Client: Which surface of the target does this minibinder cover? The target is a bacterial guanylate cyclase domain-containing protein.

Target sequence: MERKLSTILASDVVGFSKMMAANEEYTLRDLSRRRQVIDGVVAEHDGKIFGSAGDSIIAEFASPVNAARCAVEMQSRMASLNEDVPEELRMLFRVGINLRDVMVTEDNLFGDAVNIAARLEAAAQPEGICVSHRDQARNRELQQVLESIEST

Starting binder: QEFVFSFNLQDIMKAPNPSEAVQDLRPFFEILYQMARTEEEQEQAAELLKALIKLAYEIRKRKRKQ

Modelled complex:
Amino acid sequence: MERKLSTILASDVVGFSKMMAANEEYTLRDLSRRRQVIDGVVAEHDGKIFGSAGDSIIAEFASPVNAARCAVEMQSRMASLNEDVPEELRMLFRVGINLRDVMVTEDNLFGDAVNIAARLEAAAQPEGICVSHRDQARNRELQQVLESIEST
Amino acid sequence: QEFVFSFNLQDIMKAPNPSEAVQDLRPFFEILYQMARTEEEQEQAAELLKALIKLAYEIRKRKRKQ
Repeated sequence: MERKLSTILASDVVGFSKMMAANEEYTLRDLSRRRQVIDGVVAEHDGKIFGSAGDSIIAEFASPVNAARCAVEMQSRMASLNEDVPEELRMLFRVGINLRDVMVTEDNLFGDAVNIAARLEAAAQPEGICVSHRDQARNRELQQVLESIEST
Repeated sequence: QEFVFSFNLQDIMKAPNPSEAVQDLRPFFEILYQMARTEEEQEQAAELLKALIKLAYEIRKRKRKQ
């Protein structure tokens, strides 16, 4: 298998086992409905879901920027769906993204990248996004963009 | 060196003004900008930051009307 650069996004539902214990049928139907939205958002950002078990979602992106855009869109769409849901029934997702520029091959561990994303997911707050990064080199364009946004 | 950054939309909505929201999101944007591989991806990262700031501002405006 050829080398490729991949970004891994992992997501799950806060307290899913407790929700299943309280009302399995409702929880599974709600999860299914929300998954239709999430799967669409992943596809819209050129992601591919390669792992999905219960409430857990693992998706691969060639673009780390698209993975981050996807994570933000997912959380925004879930927040919108929750507006009309009583607080005790709200389904809250956590998202972890390994944003590091990682070259992977069949001999490299996809599992390592997935494990890192899963650890970031576990550390995320409810409705949160947790990402990893490396030290950033100084970038004049970045500073100019930030200053432009602040002035509006 | 590697760092971990975490945020959620509720925290962004608490920023008192756009400048504070930009500062709260700066580490996230810096990561995305560094990871961008093309000029198009750099533009997408900037547009995401602008969209998040706009969202926070609009939500604050609605709460003040209530």

Consultant: It covers an exposed strand edge and a largely hydrophobic helical surface with a charged rim. The binder's strand pairs with that edge, while its helices lie across the rest. All structures and binding verdicts here are predictions from a modelled interface, not measurements.

Client: Does binding get worse or better with p.Met35Arg and p.Glu41Ser?

Consultant: Worse, the prediction says. Binder Met35 rests against target Pro64, Leu99 and Arg100; arginine instead bonds to the Leu99 backbone and pairs with target Asp101. Shortening binder Glu41 loses a hydrogen bond to target Ser63 and most contact with Val65. Either change could be responsible.

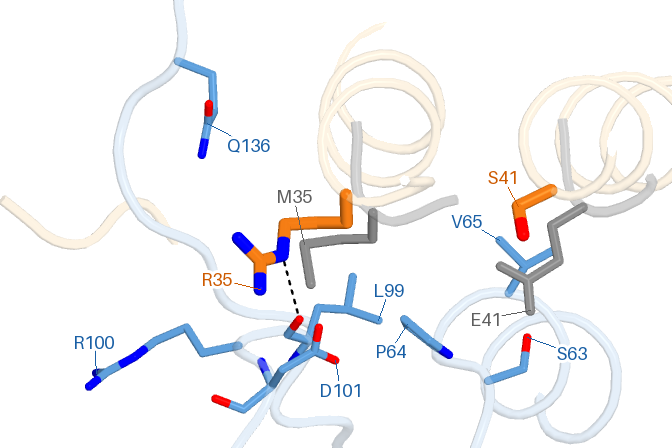
Changes p.Met35Arg and p.Glu41Ser near target Ser63, Pro64 and Asp101, with old side chains gray, new ones orange and target residues blue. In every panel, a dashed line is a polar contact in that particular model; the text counts only contacts that most of the models share.

Client: Any binding penalty from p.Gln1Asn with p.Phe3Leu?

Consultant: None predicted, and no bonus either. Both positions loosen their hold on target Asp135, but binder Leu3 keeps the backbone hydrogen bond to target His133. Preserving that strand pairing may be enough here.

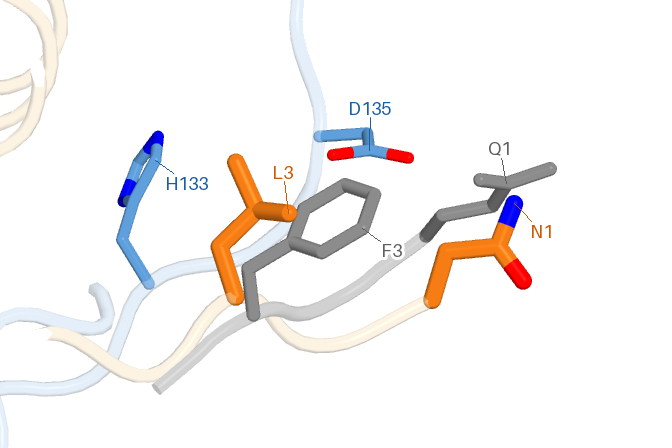
Changes p.Gln1Asn and p.Phe3Leu beside target His133 and Asp135.

Client: Is p.Phe29Leu likely to strengthen binding?

Consultant: No, it is predicted to weaken it. Phe29, in the binder's second helix, lies against target Leu142, Val145 and Leu146. Leucine makes no lasting contact in this mutant, suggesting that the larger aromatic ring fills this hydrophobic patch better.

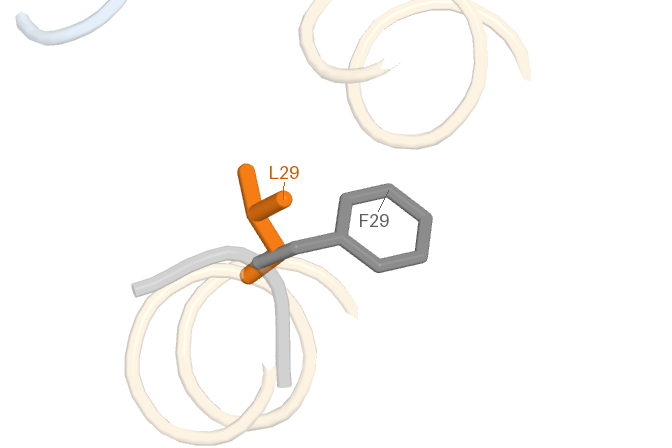
Change p.Phe29Leu, with the old binder overlaid on the new pose.

Client: What does p.Arg37Leu do to binding?

Consultant: Nothing notable; predicted binding holds steady. This binder loop arginine touches target Leu5, bonds to the Ala62 backbone and forms a salt bridge with Asp101. Leucine trades those for contact with target Pro64, which may compensate. The starting design remains the reference.

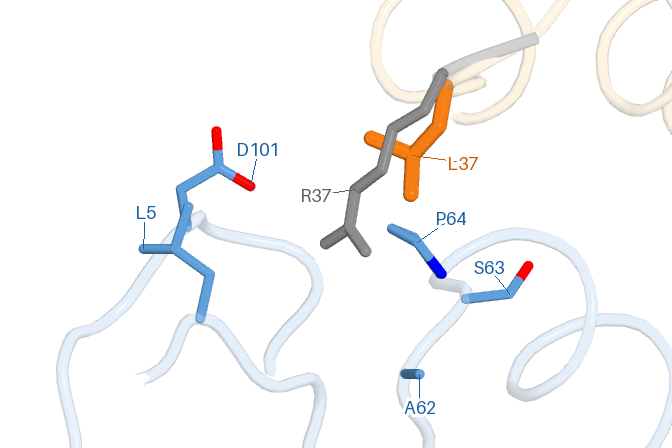
Change p.Arg37Leu near target Leu5, Ala62, Pro64 and Asp101.

Client: Is binding worse or better with p.Met35Ala?

Consultant: Better, by prediction, so this mutant becomes the reference. Alanine keeps contact with target Pro64 but gives up Leu99 and Arg100. Nearby, binder Ile31 gains contact with target Val131. A small side chain may let the second helix settle more comfortably.

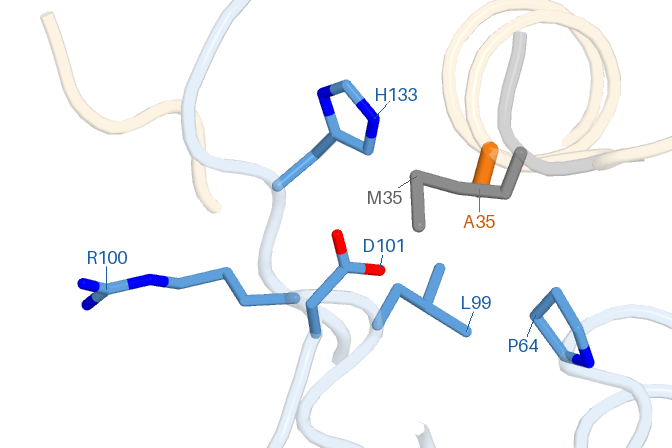
Change p.Met35Ala near target Pro64, Leu99 and Arg100.

Client: Any penalty from p.Val4Arg?

Consultant: None expected, nor any gain. Both side chains reach from the binder's strand to target Leu120. Arginine's hydrocarbon stem can plausibly stand in for valine.

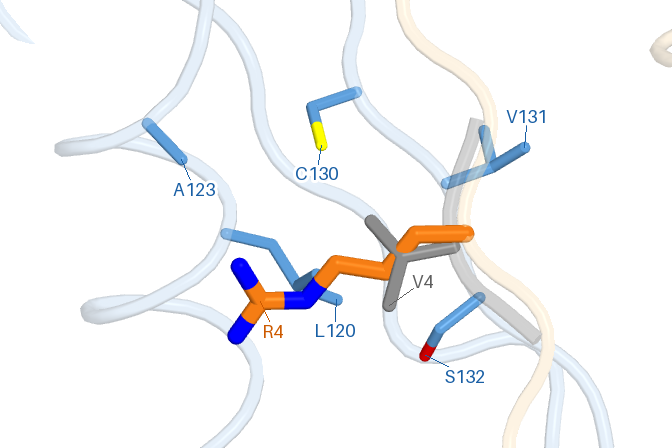
Change p.Val4Arg beside target Leu120 and Cys130.

Client: Are p.Asn8Ser and p.Leu49Ile likely to strengthen binding?

Consultant: Yes, that is the prediction, and both join the reference. At the end of the binder's strand, Ser8 hydrogen-bonds to target Gln125, replacing asparagine's contacts with Pro126 and Glu127. Binder Asp11 also bonds to that glutamine. In the third helix, Ile49 only grazes the target, while binder Ile53 takes up contact with target Ile149. Neither change can be credited alone.

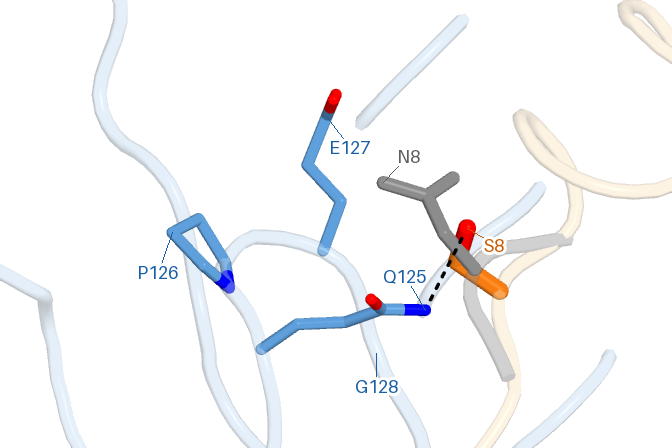
Change p.Asn8Ser beside target Gln125, Pro126 and Glu127.

Client: What does p.Ala35Leu do to binding?

Consultant: It weakens predicted binding. Leucine reaches target Leu99 and His133 as well as Pro64, but binder Ile31 loses target Val131, and binder Phe29 loses target Leu142. As with methionine, bulk here may disturb how the helix sits, despite adding local contacts.

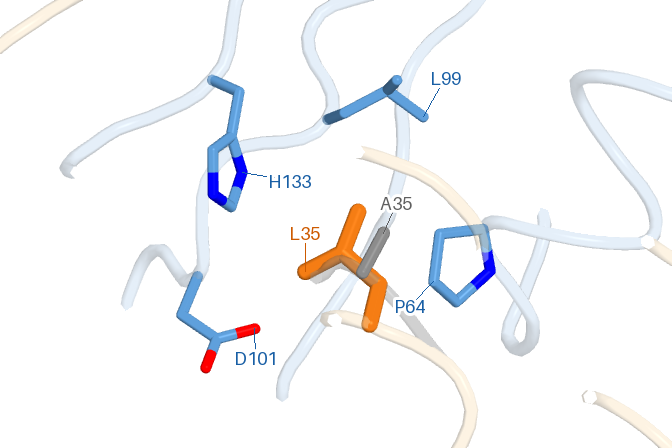
Change p.Ala35Leu near target Pro64, Leu99 and His133.

Client: Does binding get worse or better with p.Met13Arg and p.Gln34Asp?

Consultant: Better, as modelled, and the reference takes both. Met13, in the binder's first helix, has no stable partner, whereas arginine forms a salt bridge with target Glu127. Binder Asp34 touches target Gln136 in place of glutamine's bond to the Ala137 backbone. The new charge pair is a plausible cause, though no mutant isolates it.

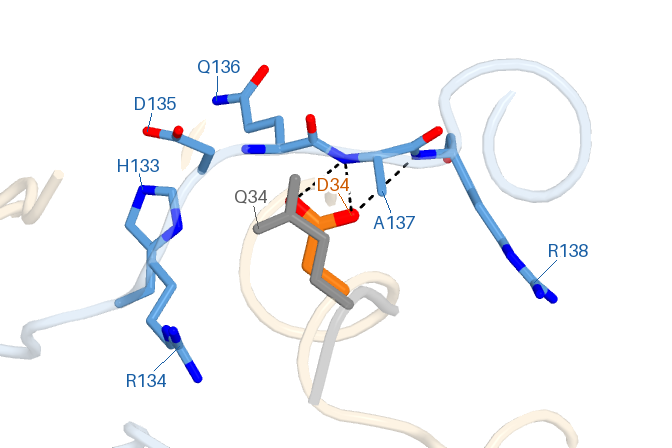
Change p.Gln34Asp beside target Gln136 and Ala137.

Client: Any binding penalty from p.Gln1Ser with p.Glu2Ile?

Consultant: Neither penalty nor bonus is predicted. Binder Ser1 largely lets go of target Asp135, and binder Ile2 leans on target Arg100 where glutamate makes a salt bridge. This tip of the binder appears tolerant.

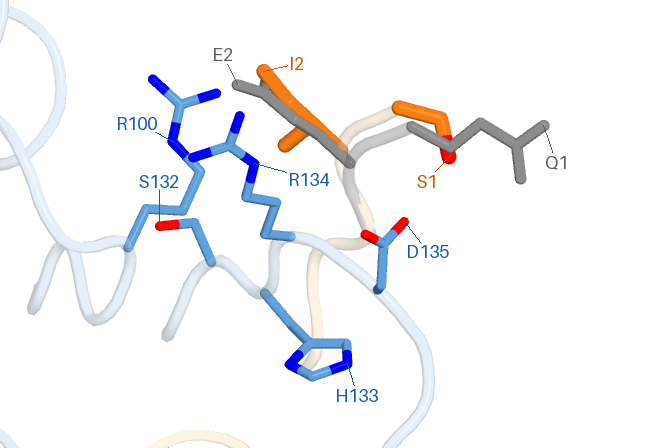
Changes p.Gln1Ser and p.Glu2Ile near target Arg100 and Asp135.

Client: Is p.Phe29Leu with p.Asp34Asn likely to strengthen binding?

Consultant: No, it is expected to weaken it. Here leucine retains the ring's contacts with target Leu142 and Leu146, while binder Asn34 exchanges target Gln136 for His133 and Ala137. Those contacts don't explain the decline, but p.Phe29Leu also fares worse alone, making it the likelier cause.

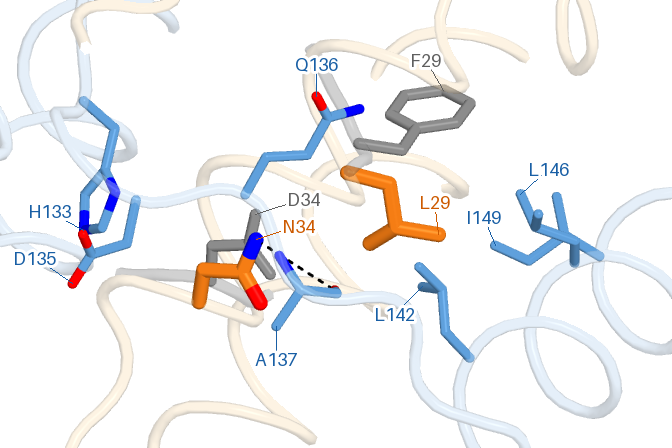
Changes p.Phe29Leu and p.Asp34Asn near target His133, Ala137, Leu142 and Leu146.

Client: What do p.Leu9Tyr and p.Arg26Asn do to binding?

Consultant: They weaken it, according to the prediction. Binder Tyr9 keeps leucine's contacts with target Gln75 and Glu127, adding hydrogen bonds to Ser76 and the Val72 backbone. Binder Asn26 loses arginine's faint contact with target Gln143 and Leu146. The tyrosine may crowd its site, or the lost charge may matter; the contacts don't settle it.

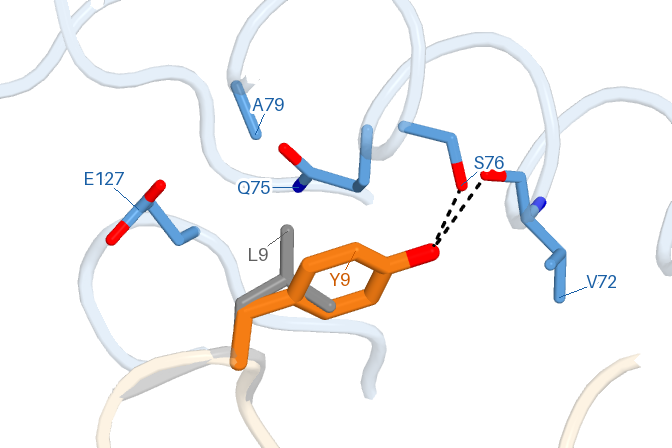
Change p.Leu9Tyr near target Val72, Gln75, Ser76 and Glu127.

Client: Is binding worse or better with p.Ile49Tyr and p.Ile59Leu?

Consultant: Better, by prediction, and both enter the reference. Binder Ile49 by now touches target Ile149; tyrosine keeps that, adds Leu146 and hydrogen-bonds to Glu150. A ring with a polar tip seems suited to this boundary between hydrophobic and charged surface. Binder Leu59 only brushes target Ala79, though it may contribute too.

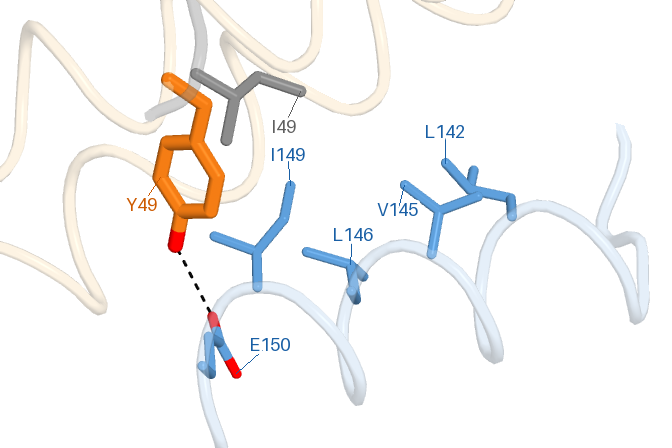
Change p.Ile49Tyr beside target Leu146, Ile149 and Glu150.

Client: Any penalty from p.Phe3Arg with p.Gln44Glu?

Consultant: Yes, a predicted penalty. Binder Arg3 and Glu44 form salt bridges with target Asp135 and Arg69, respectively. However, the ring's packing against target His133 and Arg134 disappears, as do the links from binder Ser8 and Arg13 to target Gln125 and Glu127. The new charge pairs may not repay those losses.

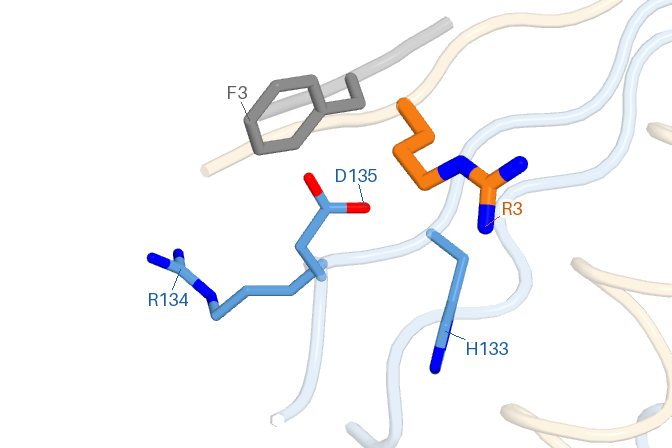
Change p.Phe3Arg beside target His133, Arg134 and Asp135.

Client: Is p.Val4Ile with p.Gln44Glu likely to strengthen binding?

Consultant: No, computed binding weakens. Binder Ile4 meets target Leu120 as valine does, and binder Glu44 again turns a simple contact with target Arg69 into a salt bridge. Binder Gln10 loses target Glu127. Both mutants carrying Glu44 fare worse, which casts suspicion on it without isolating it.

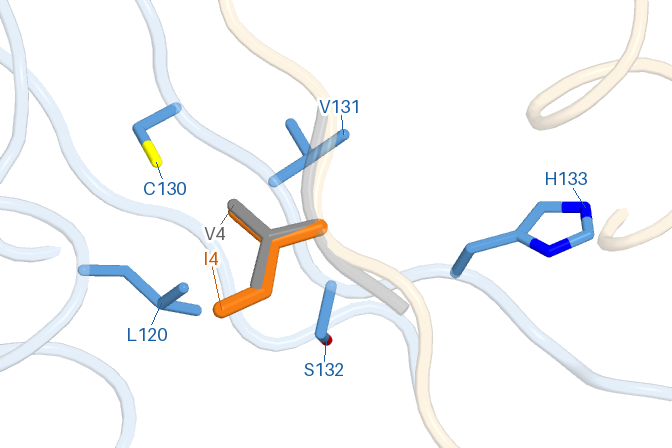
Change p.Val4Ile beside target Leu120 and Cys130.

Client: What do p.Arg62Lys and p.Arg64Ala do to binding?

Consultant: They weaken modelled binding. In the binder's tail, Arg62 forms a salt bridge with target Glu83 that lysine fails to keep, perhaps for lack of reach. Position 64 has no lasting contact either way. Hydrogen bonds from binder Ser8 and Leu9 also vanish, so the effect may extend beyond the tail.

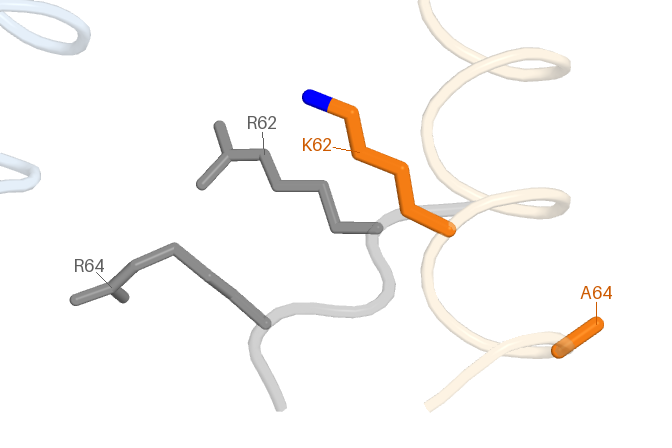
Changes p.Arg62Lys and p.Arg64Ala, with the old binder overlaid on the new pose.

Client: Which design comes out best overall?

Consultant: The one carrying p.Asn8Ser, p.Met13Arg, p.Gln34Asp, p.Met35Ala, p.Leu49Tyr and p.Ile59Leu relative to the start. It is predicted to bind far better, with a confidently modelled interface.

Final binder: QEFVFSFSLQDIRKAPNPSEAVQDLRPFFEILYDAARTEEEQEQAAELYKALIKLAYELRKRKRKQ

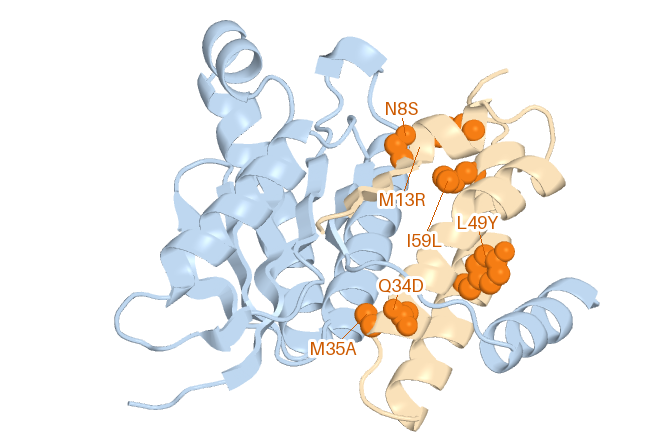
The final complex, with the target pale blue, the binder pale orange and side chains that differ from the start as orange spheres.

Client: So what does this target want from a binder?

Consultant: The predictions favor a strand whose positions 3, 5 and 7 pair backbone to backbone with target His133, Val131 and Ile129. Beside it, hydrophobic binder residues Phe28, Leu32, Leu48 and Leu52 cover target Ala68 and Val72. Aromatic Phe29 and Tyr49 suit the target helix spanning Leu142 to Glu150, while binder position 35 does best small.

Around the rim, they favor binder Ser8, Arg13, Glu41 and Arg62 facing target Gln125, Glu127, Ser63 and Glu83, respectively. That evidence, like the case for Tyr49, comes from paired changes. Binder positions 1, 2, 4 and 37 allow some variation.

They argue against leucine at binder position 29, bulk at 35 and, less certainly, glutamate at 44. An added salt bridge or hydrogen bond is best judged alongside what the rest of the interface gives up.